Client: The target is a mycobacterial Asp23/Gls24 family envelope stress response protein. Its site sets an arginine-rich helix beside a loop carrying aspartates, with hydrophobic side chains in between. How can one nanobody suit all three?

The target sequence is MTDKGPGGEDEKFSRGSTVVHDRVAQRLAVQAALETEHVCPHSSGLDKITGKALPHAQLTVRGNRVRGDVKVAVQWPAPAVQVARNVQRNVVRALSGLAGFDVDDVDVTVAHVSRVSSRRVQ

The starting nanobody is EVQLLESGGGLVQPGGSLRLSCAASGRTDIFKILAWFRQAPGKERELVSEIINGRYIFYADSVKGRFTISRDNSKNTLYLQMNSLKPEDTAVYYCNAIIVIDGVPYSYWGQGTLVTVSS

Co-folded model of the target and the binder:
Amino acid sequence: MTDKGPGGEDEKFSRGSTVVHDRVAQRLAVQAALETEHVCPHSSGLDKITGKALPHAQLTVRGNRVRGDVKVAVQWPAPAVQVARNVQRNVVRALSGLAGFDVDDVDVTVAHVSRVSSRRVQ
Amino acid sequence: EVQLLESGGGLVQPGGSLRLSCAASGRTDIFKILAWFRQAPGKERELVSEIINGRYIFYADSVKGRFTISRDNSKNTLYLQMNSLKPEDTAVYYCNAIIVIDGVPYSYWGQGTLVTVSS
């Protein structure tokens, strides 16, 4: 299939009022969060099935405006407040500067702190 | 097309202050990111401060508490107030703007204004 099939591609974000906008925004936010120093992926049990693995973005797009929250796990030891601020910067920069959204209100929460077990052998 | 012109640079003693201005022309109502960068001799250009989406403000750690970024939409002008200047702040300061048109980001740069902090 060529890159220009019937119905076109999803190149114009605001065209047609599609629900795919929420998924695009959430994917970008998760990617930006993972690129932030001290942020780590985290999942346990059924999290991958229920969609609760970290980072987790719950974002809503209406028109060109984005709002919601991003939850992250951080690798201890880390300055959690500074990490949350750095995640917010990376997320809002990606949503606004790469995708062109108008970002209203995106909150970042450190929902899990991952610890490294002490090792007495090595 | 966006054109950016910085001004306000100059020679200042340590501890002094300067206010940089970046006048924008053309289509300025759709800026997504407005920023100040600087480049010292022999160093890579580095971010100093930015305003994202007109709401989120960030500073490099080296300038936090001393520099303040702001904008005046009625004058299409971005400002950088620089207080408690140090010799390591010596650099050419550049204004940067990012806009997104049809899903494609475009980055625009001014020509720079020199700030020298020396006794």
């Amino acid at each position: 299939m060529t890159d220009k099939g019937p119905g076109g591609e999803d190149e114009k974000f605001s065209r047609g009022s599609t629900v795919v906008h929420d998924r695009v925004a959430q994917r970008l936010a998760v990617q930006a969060a993972l690129e932030t120093e001290h942020v780590c992926p985290h999942s346990s049990g059924l999290d991958k099935i229920t969609g609760k693995a970290l980072p987790h973005a719950q974002l809503t797009v209406r028109g060109n405006r984005v709002r919601g929250d991003v939850k992250v796990a951080v690798q201890w030891p880390a300055p959690a407040v500074q990490v949350a601020r750095n995640v917010q910067r990376n997320v809002v920069r990606a949503l606004s500067g790469l995708a062109g959204f108008d970002v209203d209100d995106v909150d970042v929460t450190v929902a899990h702190v991952s610890r490294v077990s002490s090792r007495r052998v090595q | 097309e966006v054109q950016l012109l910085e001004s306000g640079g100059g020679l200042v003693q340590p501890g002094g202050s300067l206010r940089l201005s970046c006048a924008a022309s053309g289509r300025t109502d759709i800026f997504k990111i407005l920023a100040w960068f600087r480049q010292a001799p022999g160093k890579e250009r580095e971010l100093v401060s930015e305003i994202i989406n007109g709401r989120y403000i960030f500073y490099a750690d080296s300038v936090k508490g001393r520099f303040t970024i702001s904008r005046d939409n009625s004058k299409n002008t971005l400002y950088l107030q620089m207080n408690s200047l140090k010799p390591e702040d010596t650099a050419v300061y550049y204004c940067n703007a990012i806009i997104v048109i049809d899903g494609v980001p475009y980055s625009y740069w001014g020509q720079g204004t020199l700030v020298t902090v020396s006794s």

Consultant: All structures and outcomes here are computed, and none has been tested experimentally. Numbering is sequential along each chain, with no antibody scheme.

The binder leans on CDR2. Its Glu50 pairs with the target's Arg89 and Arg93, while Ile52, Tyr56 and Phe58 surround the target's Val92. From CDR1, Lys32 pairs with the target's Asp102.

Client: Were the binder to carry I99R, how would it fare?

Consultant: Likely better than the start. Neither isoleucine nor arginine at this CDR3 position holds a steady target contact, and binder Asn53 stops packing against the target's Val103, so the contacts leave the gain unexplained. This mutant becomes the current lead.

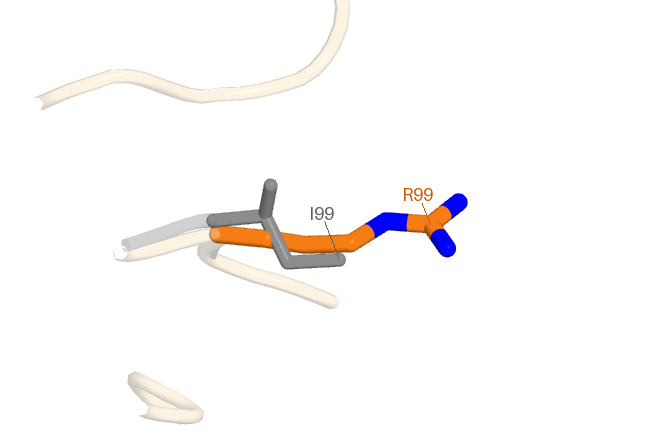
I99R, with no target residue near enough to draw; in close-ups, old side chains are gray, new ones orange and target residues blue. Throughout, dashed lines are the polar contacts of just the one model drawn; the description keeps to bonds found in a majority of the models.

Client: Is R55H/V104I predicted to bind more strongly?

Consultant: No, it appears to bind more weakly. In CDR2, Arg55 forms salt bridges with the target's Asp104 and Asp105, whereas the shorter, mostly neutral histidine only grazes Val103. Binder position 104, in CDR3, has no stable contact either way.

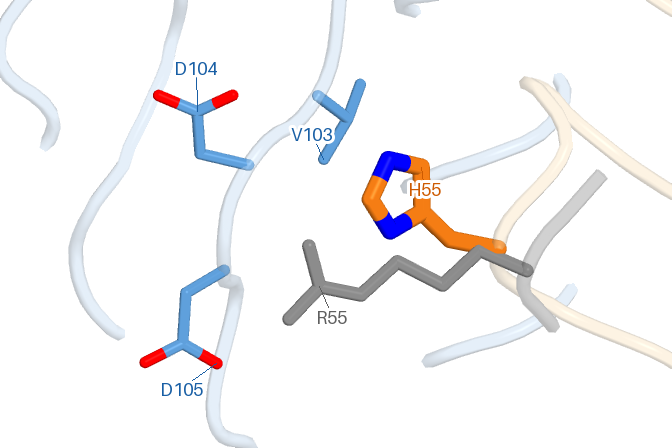
R55H beside target Val103, Asp104 and Asp105.

Client: Should I expect R55H alone to leave binding intact, or change it?

Consultant: Expect a change for the worse. His55 hydrogen-bonds to the backbone of the target's Val103, which in this setting apparently doesn't repay the lost salt bridges. The current lead keeps Arg55.

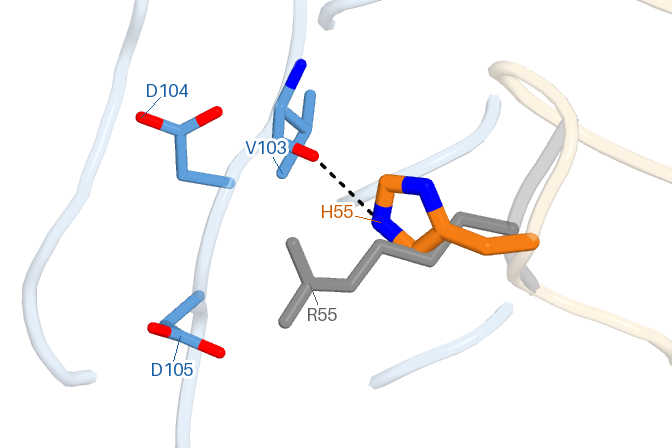
R55H alone, near target Val103, Asp104 and Asp105.

Client: How does F58Y look for binding?

Consultant: Poor, with a large predicted decline. Binder Phe58 lies against the target's Arg85, Arg89 and Val92, but tyrosine retains only Arg89. Arginine has a long hydrocarbon stem that a ring can rest on, and the added hydroxyl may disturb that fit.

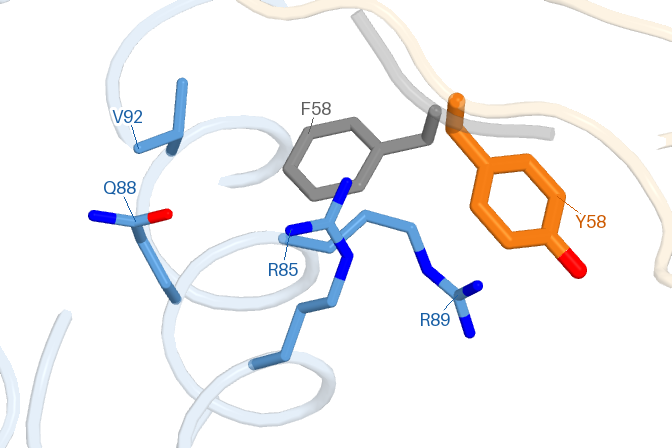
F58Y with target Arg85, Gln88, Arg89 and Val92.

Client: Give a verdict on E50L/R55Y: tighter, looser or the same?

Consultant: Far looser in the prediction, with no reliable binding arrangement. Leucine cannot pair with the target's Arg89 and Arg93, nor can tyrosine form salt bridges with Asp104 and Asp105. Charge pairing goes on both sides of the site, though the two losses can't be weighed separately.

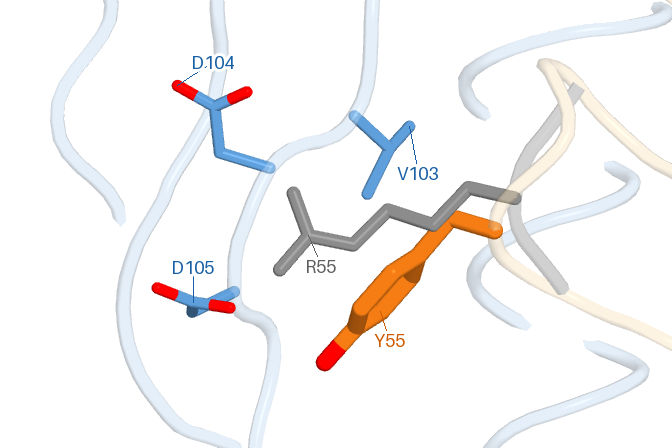
R55Y overlaid on the current lead's pose, near target Val103, Asp104 and Asp105.

Client: How would a binder carrying I52R/F58Y fare?

Consultant: Likely much worse, and its placement is uncertain. Binder Ile52 rests on the target's Val92 and Arg93, so arginine would bring positive charge to an already positive helix. However, F58Y is damaging by itself, which leaves the cost of I52R unknown.

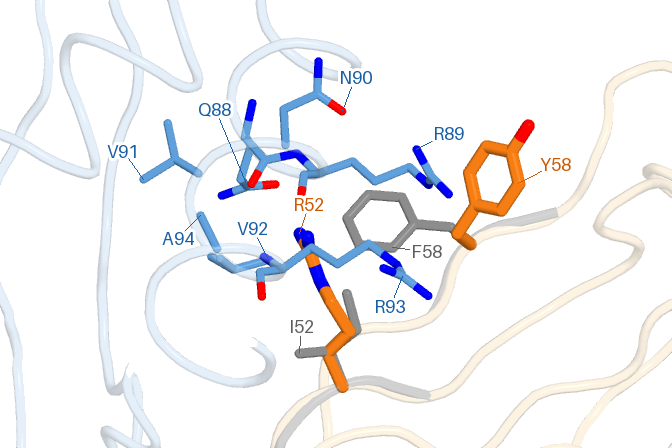
I52R/F58Y overlaid on the current lead's pose, near target Arg89, Val92 and Arg93.

Client: Is E50Y/F58Q predicted to strengthen binding?

Consultant: No, it appears far weaker, without a dependable pose. The binder gives up both the acid facing the target's Arg89 and Arg93 and the ring covering Arg85, Arg89 and Val92. Either loss could loosen its hold on the helix.

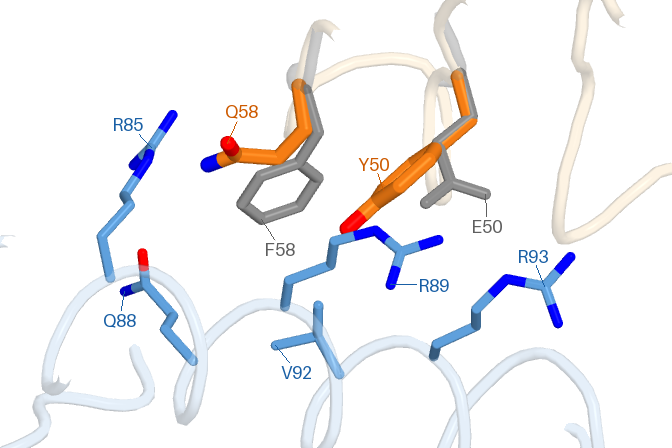
E50Y/F58Q overlaid on the current lead's pose, near target Arg85, Arg89, Val92 and Arg93.

Client: Should I expect I33T/F58L to change binding?

Consultant: Yes, a steep decline is predicted, and the complex takes no settled form. Threonine adds polarity in CDR1 where Ile33 meets the target's Arg93 and Gly97. Leucine keeps position 58 hydrophobic but lacks a flat aromatic face. Neither mutation can be singled out.

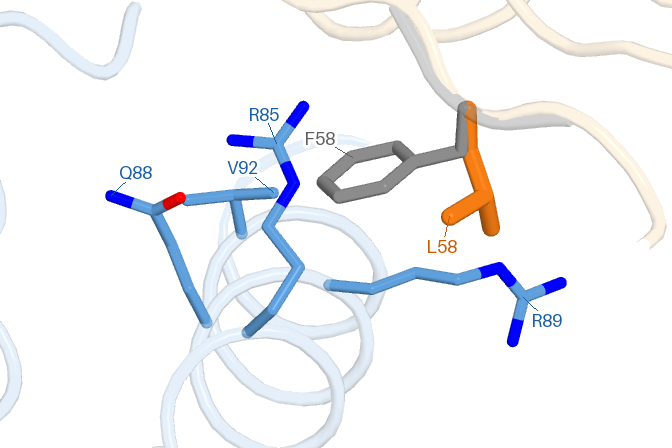
F58L overlaid on the current lead's pose, near target Arg85, Arg89 and Val92.

Client: What is the outlook for N53S/V104I?

Consultant: Promising: predicted binding improves. Like asparagine, Ser53 in CDR2 hydrogen-bonds to the target's Ser96 and Val103 backbone, but it packs against Val103 instead of Asp102. The smaller side chain may fit more neatly, although binder Ile104, still without a steady contact, could contribute indirectly. Both mutations join the current lead.

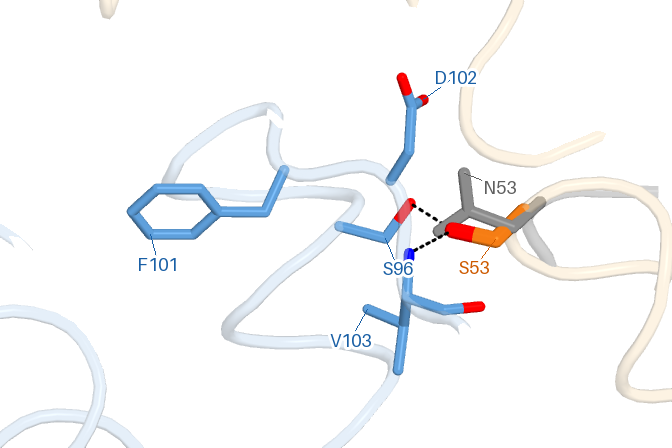
N53S with target Ser96, Phe101, Asp102 and Val103.

Client: And your verdict on I33V/R55H?

Consultant: Tighter, as modelled. Binder Val33 loses the target's Arg93 and only brushes Gly97. His55 gives up the salt bridges but hydrogen-bonds to the backbone of both Val103 and Asp104, while binder Tyr56 loses its own bond to Asp104.

Since R55H hurt earlier, its effect seems to depend on its surroundings, perhaps on Val33 or Ser53. The pair is carried into the current lead.

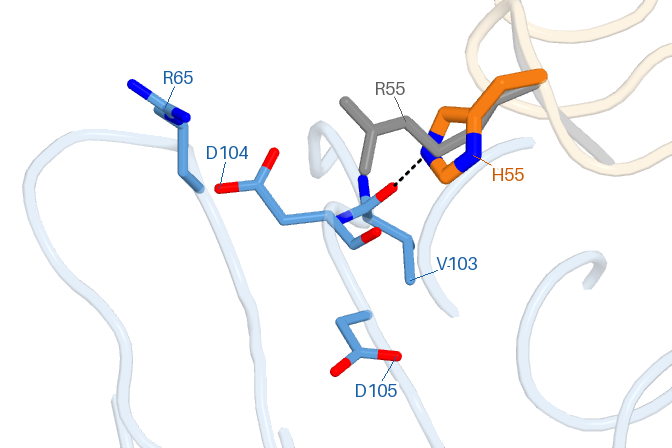
R55H with target Arg65, Val103, Asp104 and Asp105.

Client: Were the binder to carry Y56N/F58Y, how would it do?

Consultant: Likely far worse, with no trustworthy pose. Binder Tyr56 covers the target's Gln88, Val92 and Val103 and hydrogen-bonds to the Val106 backbone. Asparagine is probably too short for those jobs, but the unfavorable F58Y clouds the comparison.

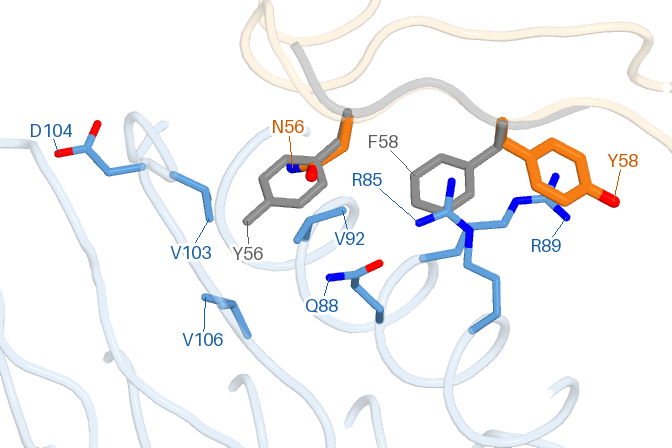
Y56N/F58Y overlaid on the current lead's pose, near target Arg85, Gln88, Arg89, Val92, Val103 and Val106.

Client: Is K32R/Y56F predicted to bind more strongly?

Consultant: No, it appears much weaker. Binder Arg32 reproduces lysine's contacts with the target's Ser96, Gly100 and Asp102. Phe56 keeps Val92 and Val103 but loses Gln88 and the Val106 hydrogen bond. Elsewhere, binder Ser53 stops packing on the target's Val103, and binder Pro105 gains Leu98. The missing hydroxyl is the likelier cause, though it isn't isolated.

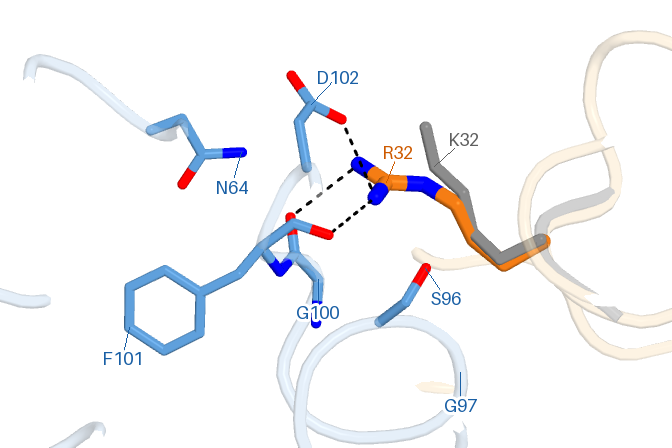
K32R near target Ser96, Gly100 and Asp102, with the old binder overlaid on the new pose.

Client: Would you expect S53D/Y56F to leave binding intact or change it?

Consultant: I expect a sharp change for the worse, as no convincing complex emerges. Aspartate puts negative charge near the target's Asp102 and, unlike serine, cannot donate a side-chain hydrogen bond. The binder also loses its Tyr56 hydroxyl, so both mutations are suspect.

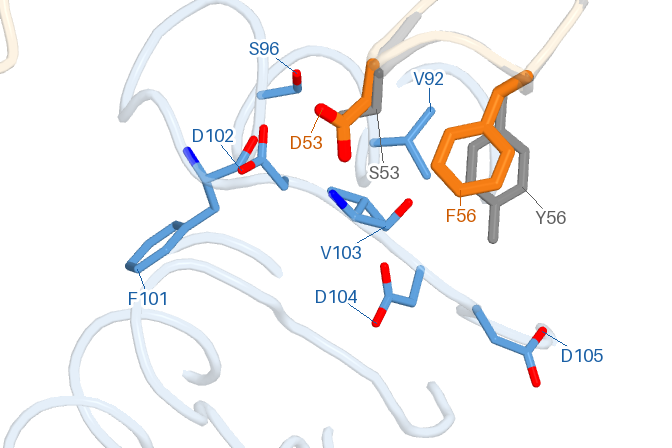
S53D/Y56F overlaid on the current lead's pose, near target Val92, Ser96, Asp102 and Val103.

Client: How does F58W look?

Consultant: Poor: modelled binding deteriorates greatly, and the binder's position becomes uncertain. Tryptophan is aromatic too, but the space among the target's Arg85, Arg89 and Val92 may not suit its larger ring system.

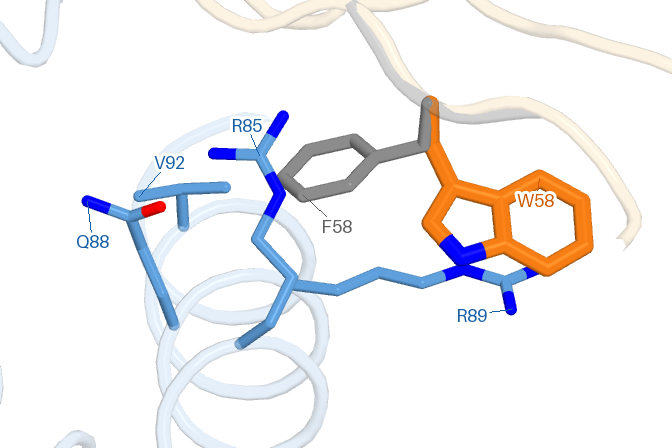
F58W overlaid on the current lead's pose, near target Arg85, Arg89 and Val92.

Client: What about F58Y on the current lead: tighter, looser or the same?

Consultant: Much looser by prediction, this time without a credible pose. A single hydroxyl again seems to upset the packing on the target's Arg85, Arg89 and Val92, suggesting a close match to phenylalanine's shape and nonpolar edge.

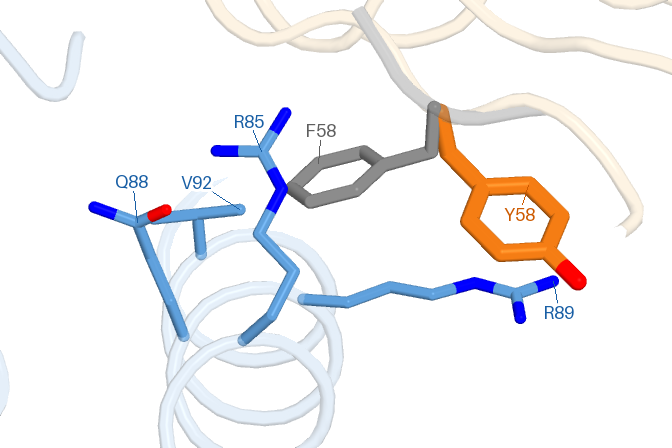
F58Y overlaid on the current lead's pose, near target Arg85, Arg89 and Val92.

Client: How would S53N/R99E fare?

Consultant: Likely far worse. Binder Asn53 keeps both hydrogen bonds and packs against the target's Ser96, Asp102 and Val103, while Glu99, like arginine, makes no lasting contact. The contacts don't explain the drop. Reversing the charge might act at a distance or reshape CDR3, but the return to asparagine could also matter.

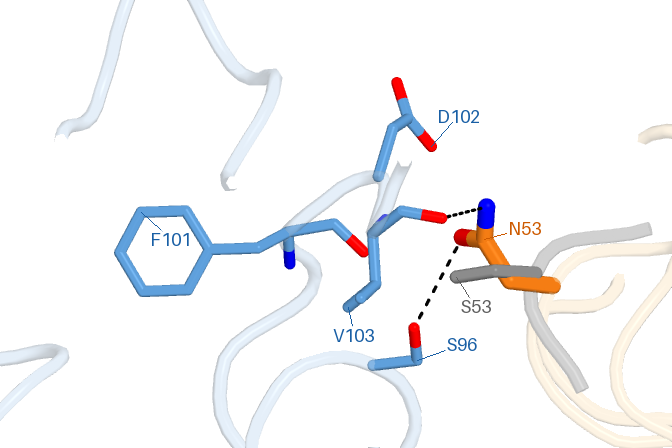
S53N with target Ser96, Phe101, Asp102 and Val103.

Client: Is V100S/P105L predicted to bind more strongly?

Consultant: No, it appears far weaker. In CDR3, serine loses Val100's contact with the target's Gly100. Leu105 packs against the target's Leu98, which proline only skims, along with Gly97. The binder also shifts, so its Ile57 backbone hydrogen bond and Phe58 packing with the target's Arg85 both disappear. The new contact may come at the expense of the CDR2 fit.

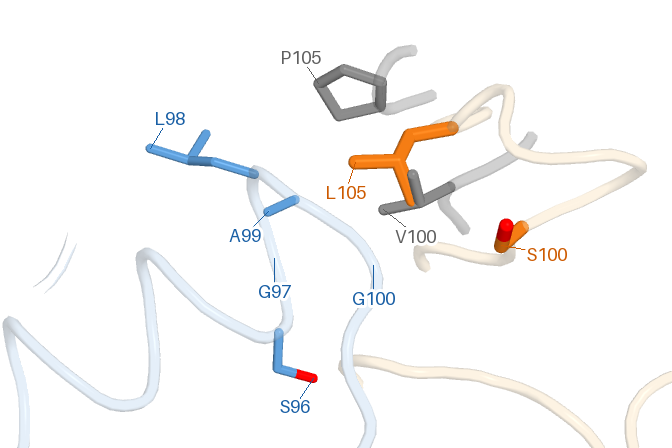
V100S/P105L with target Gly97, Leu98, Ala99 and Gly100.

Client: Which design comes out best overall?

Consultant: The one carrying I33V/N53S/R55H/I99R/V104I. It is predicted to bind far better than the start, with a confidently modelled interface.

Its sequence is EVQLLESGGGLVQPGGSLRLSCAASGRTDIFKVLAWFRQAPGKERELVSEIISGHYIFYADSVKGRFTISRDNSKNTLYLQMNSLKPEDTAVYYCNAIRVIDGIPYSYWGQGTLVTVSS

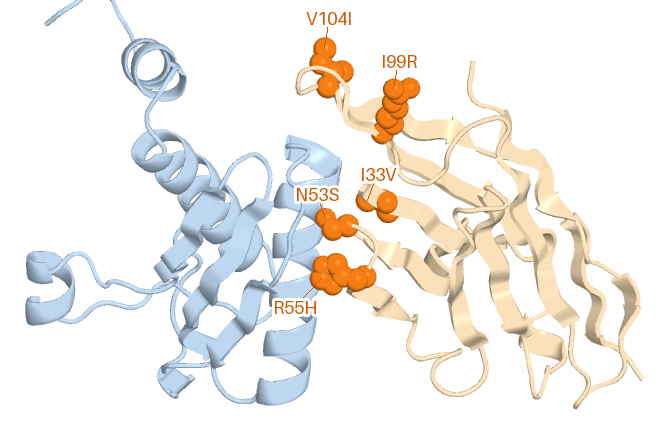
The final complex, with the target pale blue, the binder pale orange and side chains that differ from the start as orange spheres.

Client: So what does this target want from a binder?

Consultant: Along the target's helix, the predictions favor an acid at binder position 50 for Arg89 and Arg93, hydrophobic Ile52 against Val92 and Arg93, and a backbone hydrogen bond from position 57 to Arg85. The clearest preference is phenylalanine at 58, where tyrosine and tryptophan each do badly alone.

Along the target's loop and strand, they favor positive Lys32 for Asp102, small polar Ser53 for Ser96 and Val103, and Tyr56 for both packing and its Val106 hydrogen bond. His55 suits the loop backbone, but wins only alongside Val33, Ser53 and Ile104. In CDR3, they favor Val100 against the target's Gly100, and Arg99 despite its lack of contacts.

The predictions argue against replacing Phe58. More tentatively, since these come from paired mutations, they disfavor removing the Glu50 charge or the Tyr56 hydroxyl, placing acids at 53 or 99, and making CDR3 changes that pull the binder away from the target's Arg85.